# Shaping a nanobody against a YfcL family protein

The target is a bacterial YfcL family protein, possibly a single domain of it. Its binding site is mostly helical and mixes nonpolar side chains with acidic ones.

Target sequence: MLEKYEQVIDQWIEDIVNNGDDDALFASGYLQGHVAVVLAKLDDAQESDFAALENNMAECMALARKELEDADFALVQTAWLDLRDRLLA

Starting nanobody (VHH): QVQLVESGGGLVQPGGSLRLSCAASGRFFIISAMNWVRQPPGKGLEWVSGINMFGTSTTYADSVEGRFTIIRDNDKKMVYLQMTSLKTEDTAVYYCARTLPWSTILEYEGQGTQVTVSS

The two are predicted to dock like this:
């Protein structure tokens, strides 16, 4: 279950590394760190429900809003919506 | 782009303590793992310690574990290496290095800071 999410994330990162600009690299790098922690937390809790993933990522977005300047946060939020759509597909 | 500026080195006696600092700049600091590497006289680079982007996971070379502590302060864009129980074999130039999330390469650009442990 979580292995499938990891594969989607890996492909998403690879696409951005090969084709993305500095904005995309920054946003995906930022998300990659948070998503890795969330997946490890879900694995420890034996949860694979997408709602659980989404709820944990909402907490990460709240932290990102506090940590990042407005423009950088907007990039991260847009990147999360893109990754989320890929995870649901 | 990131620039990394190391400081805090000096001459200390065996058993002494020293804290190294690394001032980082650039957008990518917050997403990077940060590391200390060192180059002893006449030798190649040797990895010393690493810390993840959140400061929640740290790793150490066997030769320094229990004696050195890596710390990061993301608000100030600083990385520190607290060194205690220093030994003569810790003598080296110490560099701060970053690793981007999509890379395994240690990137360093500073001049380093000299630590000399001698009686």
């Amino acid at each position: 279950m979580l292995e499938k999410y990891e594969q989607v994330i890996d492909q998403w990162i690879e696409d951005i590394v090969n084709n993305g600009d500095d904005d995309a690299l920054f946003a995906s790098g930022y998300l990659q760190g948070h998503v890795a922690v969330v997946l490890a937390k879900l694995d420890d809790a034996q949860e694979s429900d997408f709602a659980a993933l989404e709820n944990n990522m909402a907490e990460c977005m709240a932290l990102a809003r506090k940590e990042l300047e407005d423009a950088d946060f907007a990039l991260v939020q847009t990147a999360w919506l893109d990754l989320r759509d890929r995870l649901l597909a | 782009q990131v620039q990394l500026v190391e400081s805090g080195g000096g001459l200390v006696q065996p058993g002494g303590s020293l804290r190294l600092s690394c001032a980082a700049s650039g957008r990518f600091f917050i997403i990077s793992a940060m590391n200390w590497v060192r180059q002893p006289p006449g030798k190649g680079l040797e990895w010393v310690s690493g810390i993840n982007m959140f400061g929640t996971s740290t790793t150490y070379a066997d030769s320094v574990e229990g004696r050195f502590t890596i710390i990061r302060d993301n608000d100030k864009k600083m990385v520190y290496l607290q060194m205690t129980s220093l030994k003569t074999e810790d003598t080296a130039v110490y560099y701060c290095a970053r690793t981007l999330p999509w890379s395994t390469i240690l990137e360093y650009e500073g001049q380093g800071t000299q630590v000399t442990v001698s009686s």

Numbering runs sequentially along each chain, without an antibody scheme. Every structure and binding outcome here comes from computation, and none is measured.

At the start, binder R27 forms salt bridges with target D23 and D72, while binder F28, I30 and I31 gather around target F26. Binder M53 and F54 lie along the target from Y30 to V37. Binder P101 meets target G29, and binder W102 rests against target V17 and L25. Each candidate makes substitutions in the parent sequence, the best nanobody so far.

## F28→Y + I31→L

What comes of adding a hydroxyl at 28 and moving the branch point at 31? Predicted affinity decreases. Binder Y28 gains hydrogen bonds to target D22, and L31 keeps isoleucine's partners, but binder I30 loses target F26. New hydrogen bonds do not guarantee a better interface, and the parent sequence stays.

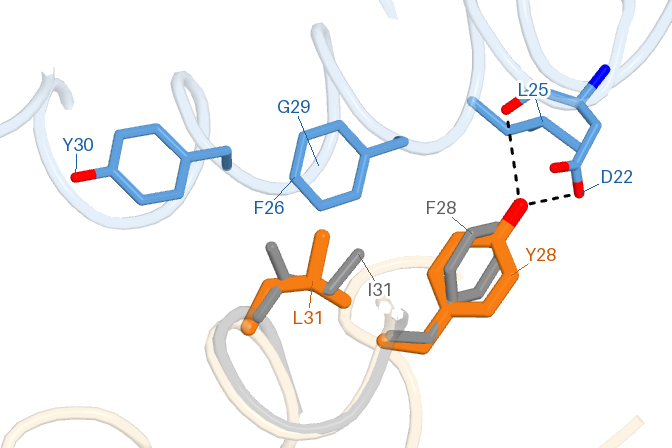
I31→L and F28→Y beside target D22, F26, G29 and Y30, with old side chains gray, new ones orange and target residues blue. These views use one predicted model apiece and draw its polar contacts as dashes; some don't hold up in repeat predictions, and the text doesn't count them.

## F28→W + F54→L + W102→Y

How does a larger ring at 28 fare alongside smaller side chains at 54 and 102? This candidate is a better predicted binder and becomes the parent sequence. Binder W28 adds target D22 to its F26 contact, while binder L54 keeps target H34 and V37 but leaves G33. Binder Y102 reaches target I13 and hydrogen bonds to the S28 side chain and the backbone of S28 and G29. The gain belongs to the set as a whole.

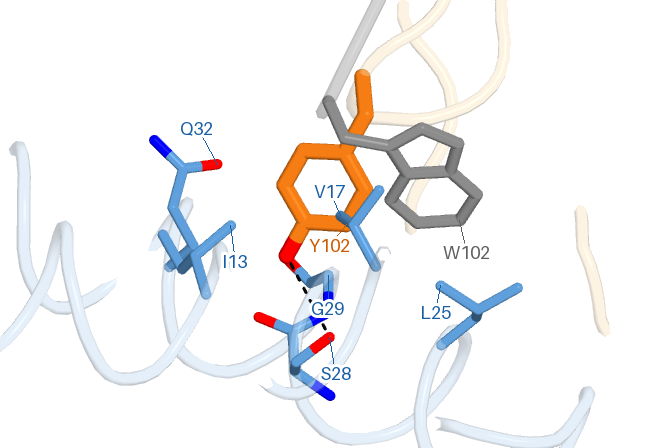
W102→Y among target I13, V17, L25, S28 and G29.

## I31→V

Does trimming one carbon from position 31 matter? It is expected to help, and V31 is carried forward. Valine still touches target F26 and Y30 but no longer G29. A smaller side chain may sit more comfortably against this helix, though the contacts alone do not explain the gain.

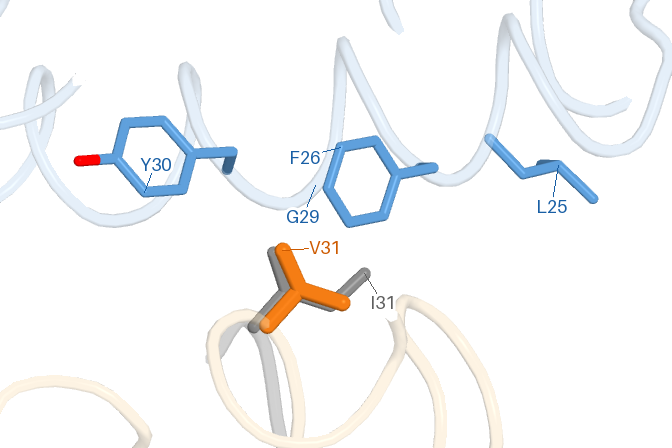
I31→V beside target F26, G29 and Y30.

## R27→K + I30→V + M53→R

What happens with lysine at 27, valine at 30 and arginine at 53? Predicted affinity decreases sharply. Binder K27 keeps the salt bridge to target D72 but not D23, and binder V30 loses target F26. Binder R53 gains a hydrogen bond to the backbone of target Y30. Lysine may be unable to span the acids as arginine's broad tip does, though any of these substitutions could contribute.

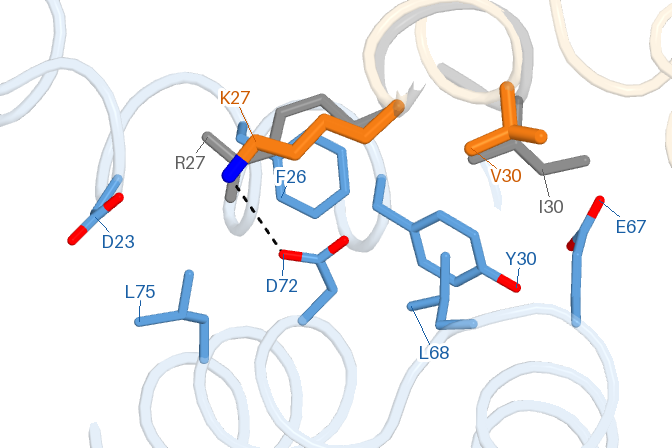
R27→K and I30→V near target D23, F26, Y30, E67 and D72.

## V31→E + Y102→H

How does the site receive glutamate at 31 and histidine at 102? The pair is expected to hurt greatly, and no reliable bound arrangement emerges. A charge beside target F26 and Y30 may be costly to bury, and histidine may fall short of tyrosine's hydrogen bonding partners.

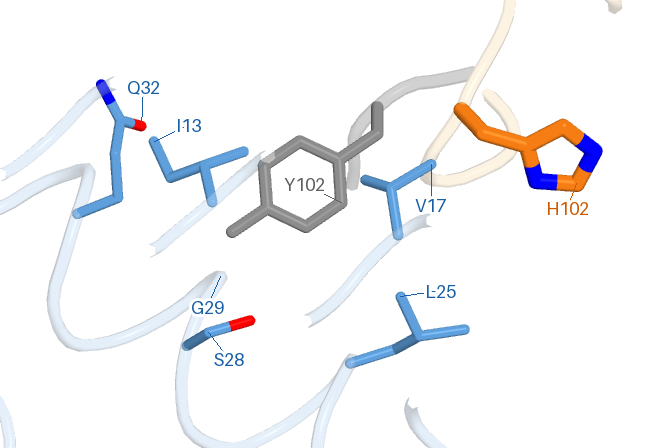
Y102→H, laid onto the parent's pose, near target I13, V17, S28 and G29.

## L54→Q + P101→W

What do a polar amide at 54 and a bulky ring at 101 bring? They make a poorer predicted binder. Binder Q54 trades target H34 for G33. Binder W101 spreads well beyond proline's contact with target G29, reaching I13 and V17, which binder Y102 loses along with its bond to the target S28 backbone. The neighboring rings appear to compete for one surface.

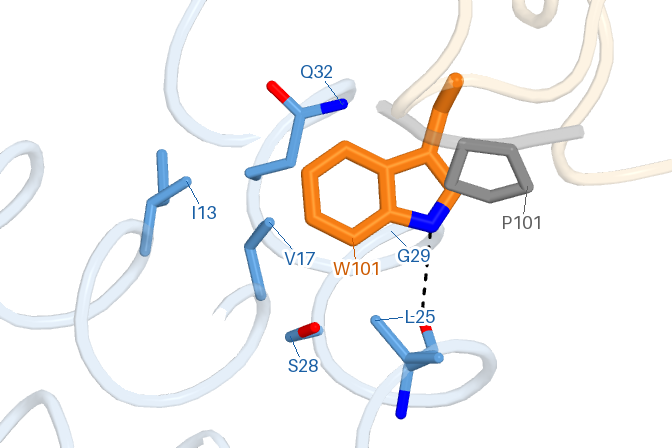
P101→W among target I13, V17, L25, S28, G29 and Q32.

## R27→I + I30→N + M53→S

What if 27 turns nonpolar while 30 and 53 turn polar? Predicted affinity decreases steeply, and the nanobody cannot be placed with confidence. Isoleucine cannot form arginine's salt bridges, and asparagine and serine probably cover target Y30 less well than the nonpolar residues they replace.

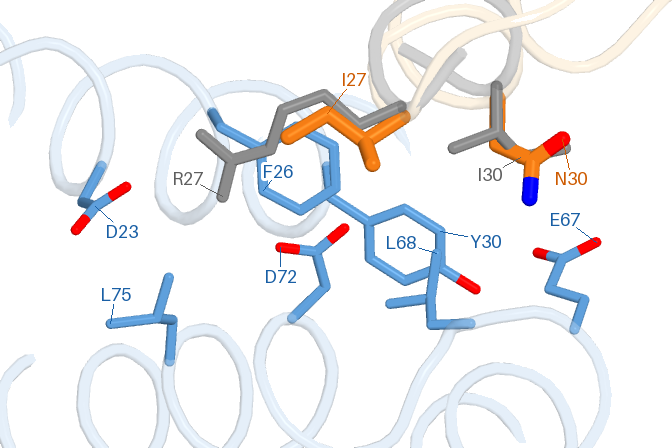
R27→I and I30→N, laid onto the parent's pose, near target D23, F26, Y30 and D72.

## Y102→W

How does restoring tryptophan at 102, on its own, turn out? It is expected to hurt. The larger ring touches more of the target, including Q32, and still bonds to the target S28 side chain, but the backbone hydrogen bonds to S28 and G29 disappear. Those bonds seem worth more than extra surface.

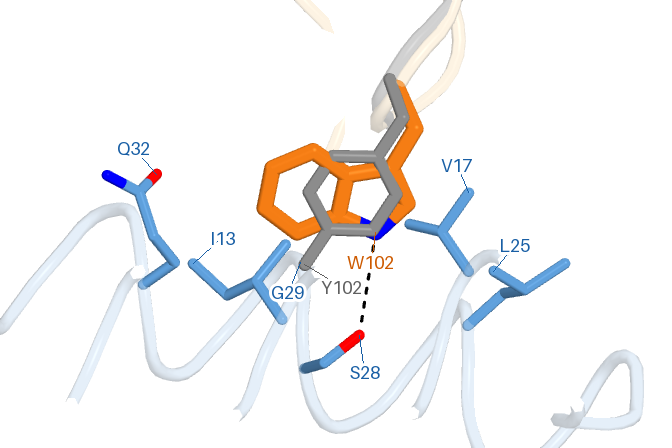
Y102→W beside target I13, V17, S28, G29 and Q32.

## I30→L + N52→D

What is the effect of leucine at 30 with aspartate at 52? Predicted affinity increases, and both enter the parent sequence. Binder L30 keeps target E67 but leaves F26 and Y30, and position 52 has no consistent target contact before or after. Binder R27, V31 and M53 gain packing against target D72, G29 and G33, respectively. The interface may settle more favorably, though neither substitution can be credited alone.

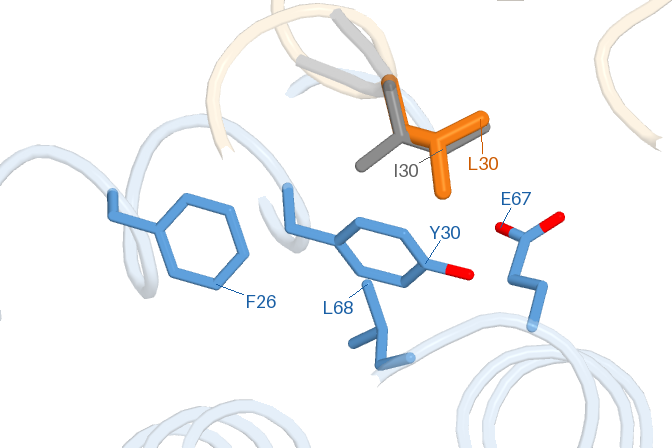
I30→L near target F26, Y30, E67 and L68.

## W28→F + L54→F + Y102→W

How do the original aromatics at 28, 54 and 102 perform in this setting? The candidate is a much poorer predicted binder. Binder F28 keeps target F26 but loses D22 and L25, and binder W102 lacks tyrosine's hydrogen bonds. Binder F54 regains target G33, apparently too little to compensate.

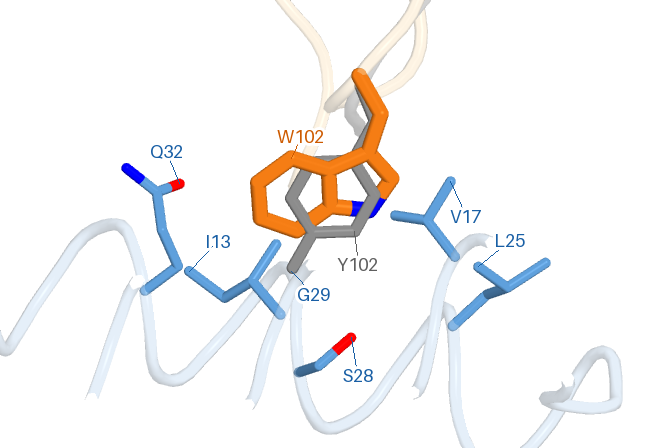
Y102→W among target I13, V17, L25, G29 and Q32.

## W28→M + M53→R + Y102→L

What follows when the rings at 28 and 102 give way to chains and 53 gains a charge? This is expected to hurt badly, and the binding geometry is uncertain. Likely costs include tryptophan's broad face against target D22, L25 and F26, and tyrosine's bonds to target S28 and G29.

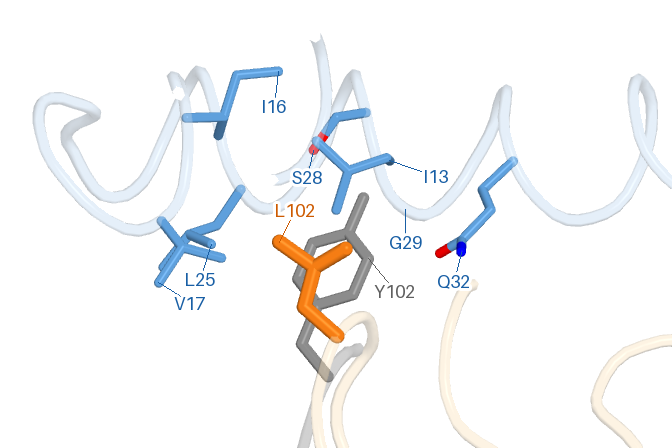
Y102→L near target I13, V17, L25 and S28.

## W28→M + L54→F + Y102→F

How does methionine at 28 combine with phenylalanine at 54 and 102? Predicted affinity decreases greatly. Binder M28 loses target D22, while binder F54 adds target G33. Binder F102 preserves tyrosine's packing but, lacking the hydroxyl, makes none of its hydrogen bonds. Nonpolar coverage alone seems insufficient.

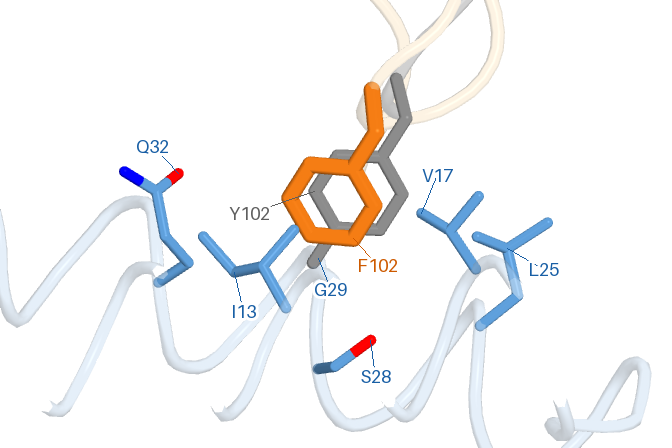
Y102→F beside target I13, V17, L25, S28 and Q32.

## W28→F + M53→R + Y102→W

What about different aromatics at 28 and 102, with arginine at 53? The result is a far poorer predicted binder with no dependable pose. F28 and W102 give up contacts in earlier candidates and may do so here. Arginine may also suit methionine's place beside target Y30 and G33 poorly.

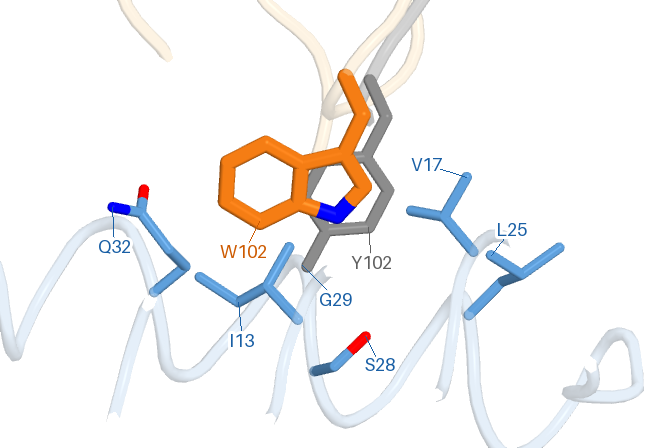
Y102→W near target V17, L25, S28 and G29.

## R27→D + L30→N + L54→R

Where does reversing the charge at 27 lead, together with asparagine at 30 and arginine at 54? Predicted affinity decreases sharply, and the pose is too uncertain to give contacts. Aspartate would probably repel target D23 and D72, while arginine brings a charge to where leucine meets target H34 and V37.

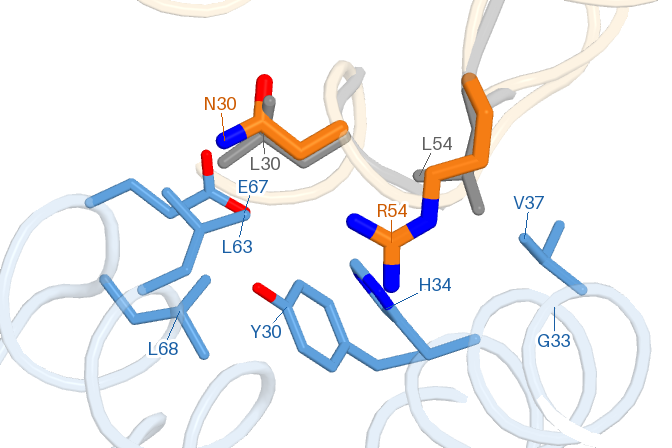
L54→R and L30→N, laid onto the parent's pose, near target Y30, H34, V37 and E67.

## W28→Y + L30→Y + P101→M

What do tyrosines at 28 and 30 and methionine at 101 do? Together they are expected to hurt considerably. The binder's new Y30 adds target Y30 and L68 and bonds to the E67 backbone, and binder M101 adds target L25. However, binder Y28 only grazes target D22 and F26, and binder Y102 loses its bond to the target S28 backbone. These losses may outweigh the additions.

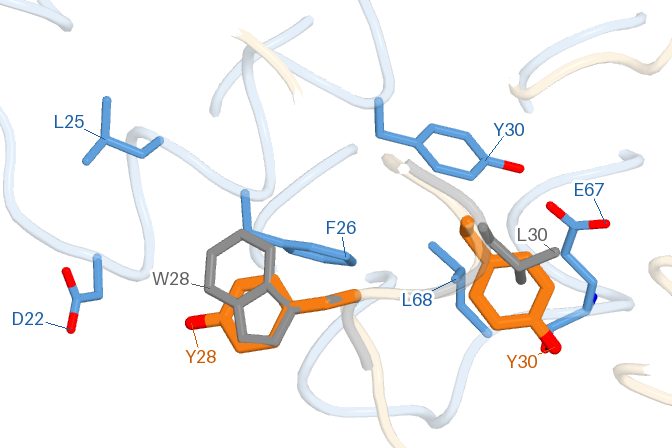
L30→Y and W28→Y near target D22, F26, Y30, E67 and L68.

## W28→M

How does methionine at 28 fare by itself? It makes a much poorer predicted binder. The side chain still meets target L25 and F26 but no longer D22. So large an effect from one substitution suggests that tryptophan's wide, rigid ring provides a fit that a flexible chain cannot.

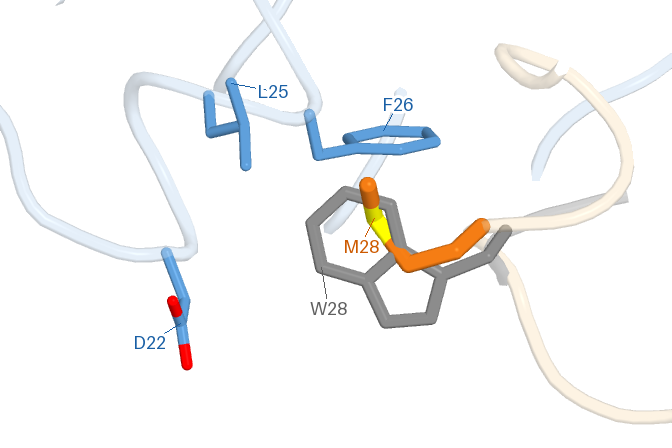
W28→M beside target D22, L25 and F26.

## L54→F + Y102→F

What happens with phenylalanine at 54 and 102 while W28 stays? Predicted affinity decreases, though less than when W28→M accompanies them. Binder F54 adds target G33, binder M53 loses target Y30, and binder F102 keeps its packing without hydrogen bonds. The missing hydroxyl is a plausible cause, but it is not tested alone.

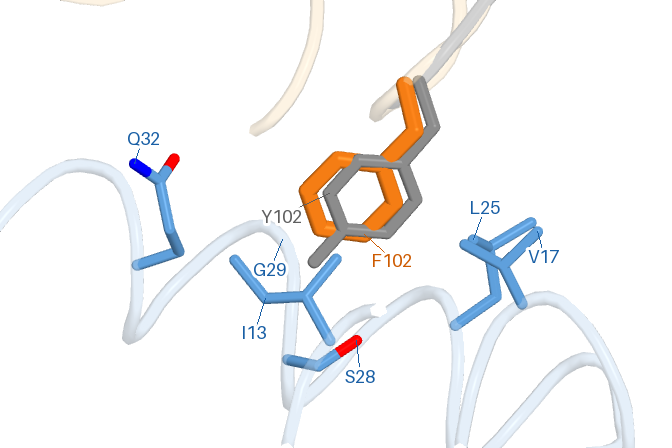
Y102→F among target I13, V17, L25, S28, G29 and Q32.

## R27→I

What does isoleucine at 27 do alone? It is expected to hurt severely. Contact with target F26 survives, but the salt bridges to target D23 and D72 vanish. Pairing with these acids therefore appears to be arginine's main contribution.

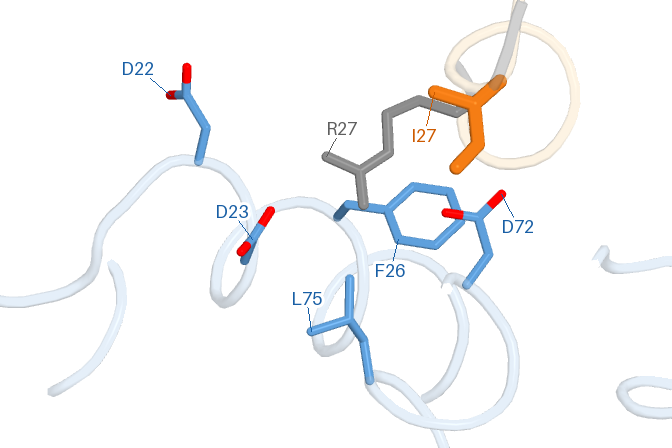
R27→I near target D23, F26 and D72.

## R27→F + L30→K + L54→W

How do aromatics at 27 and 54 work with lysine at 30? The candidate is a far poorer predicted binder, with no trustworthy placement on the target. Lysine could in principle pair with target E67, but phenylalanine cannot replace arginine's salt bridges, and tryptophan may crowd target H34 and V37.

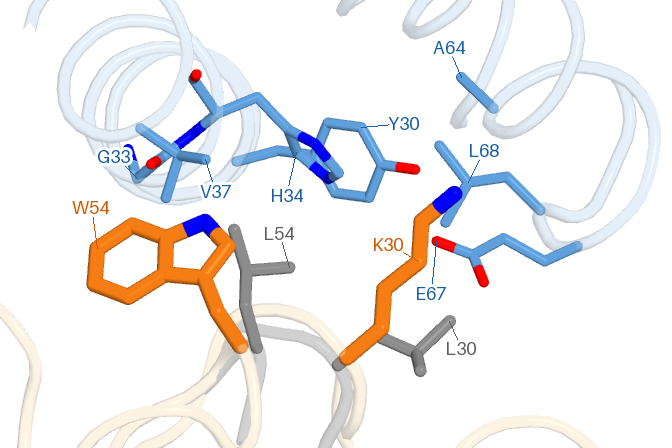
L54→W and L30→K, laid onto the parent's pose, near target Y30, H34, V37 and E67.

## The resulting nanobody

The best design carries F28→W + I30→L + I31→V + N52→D + F54→L + W102→Y. It is a far better predicted binder than the starting nanobody, and its interface is modelled with confidence.

Its sequence: QVQLVESGGGLVQPGGSLRLSCAASGRWFLVSAMNWVRQPPGKGLEWVSGIDMLGTSTTYADSVEGRFTIIRDNDKKMVYLQMTSLKTEDTAVYYCARTLPYSTILEYEGQGTQVTVSS

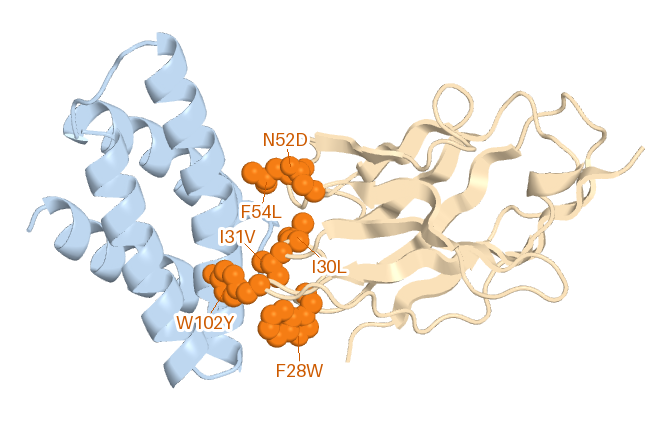
The whole complex, with the target pale blue, the binder pale orange and side chains that differ from the start as orange spheres.

## What this target wants from a binder

The predictions most clearly favor three binder residues, each supported by a single substitution. Arginine at 27 bridges target D23 and D72. Tryptophan at 28 lays a broad ring against target D22, L25 and F26. Tyrosine at 102 combines packing against target I13, V17 and L25 with hydrogen bonds to S28 and G29.

Around them, the predictions favor nonpolar side chains of modest size. Valine is preferred to isoleucine at 31, beside target F26 and Y30. Binder L30, M53, L54 and P101 complete the surface, although these positions, like D52, are varied only in combinations.

The predictions argue against removing the positive charge at 27, shrinking the side chain at 28 or replacing the tyrosine at 102. Candidates with bulk at 101, or with polar or charged residues at 30, 31, 53 or 54, are also poorer predicted binders, though other substitutions may share the blame. Added contacts are not expected to help when they come at the expense of R27, W28 or Y102.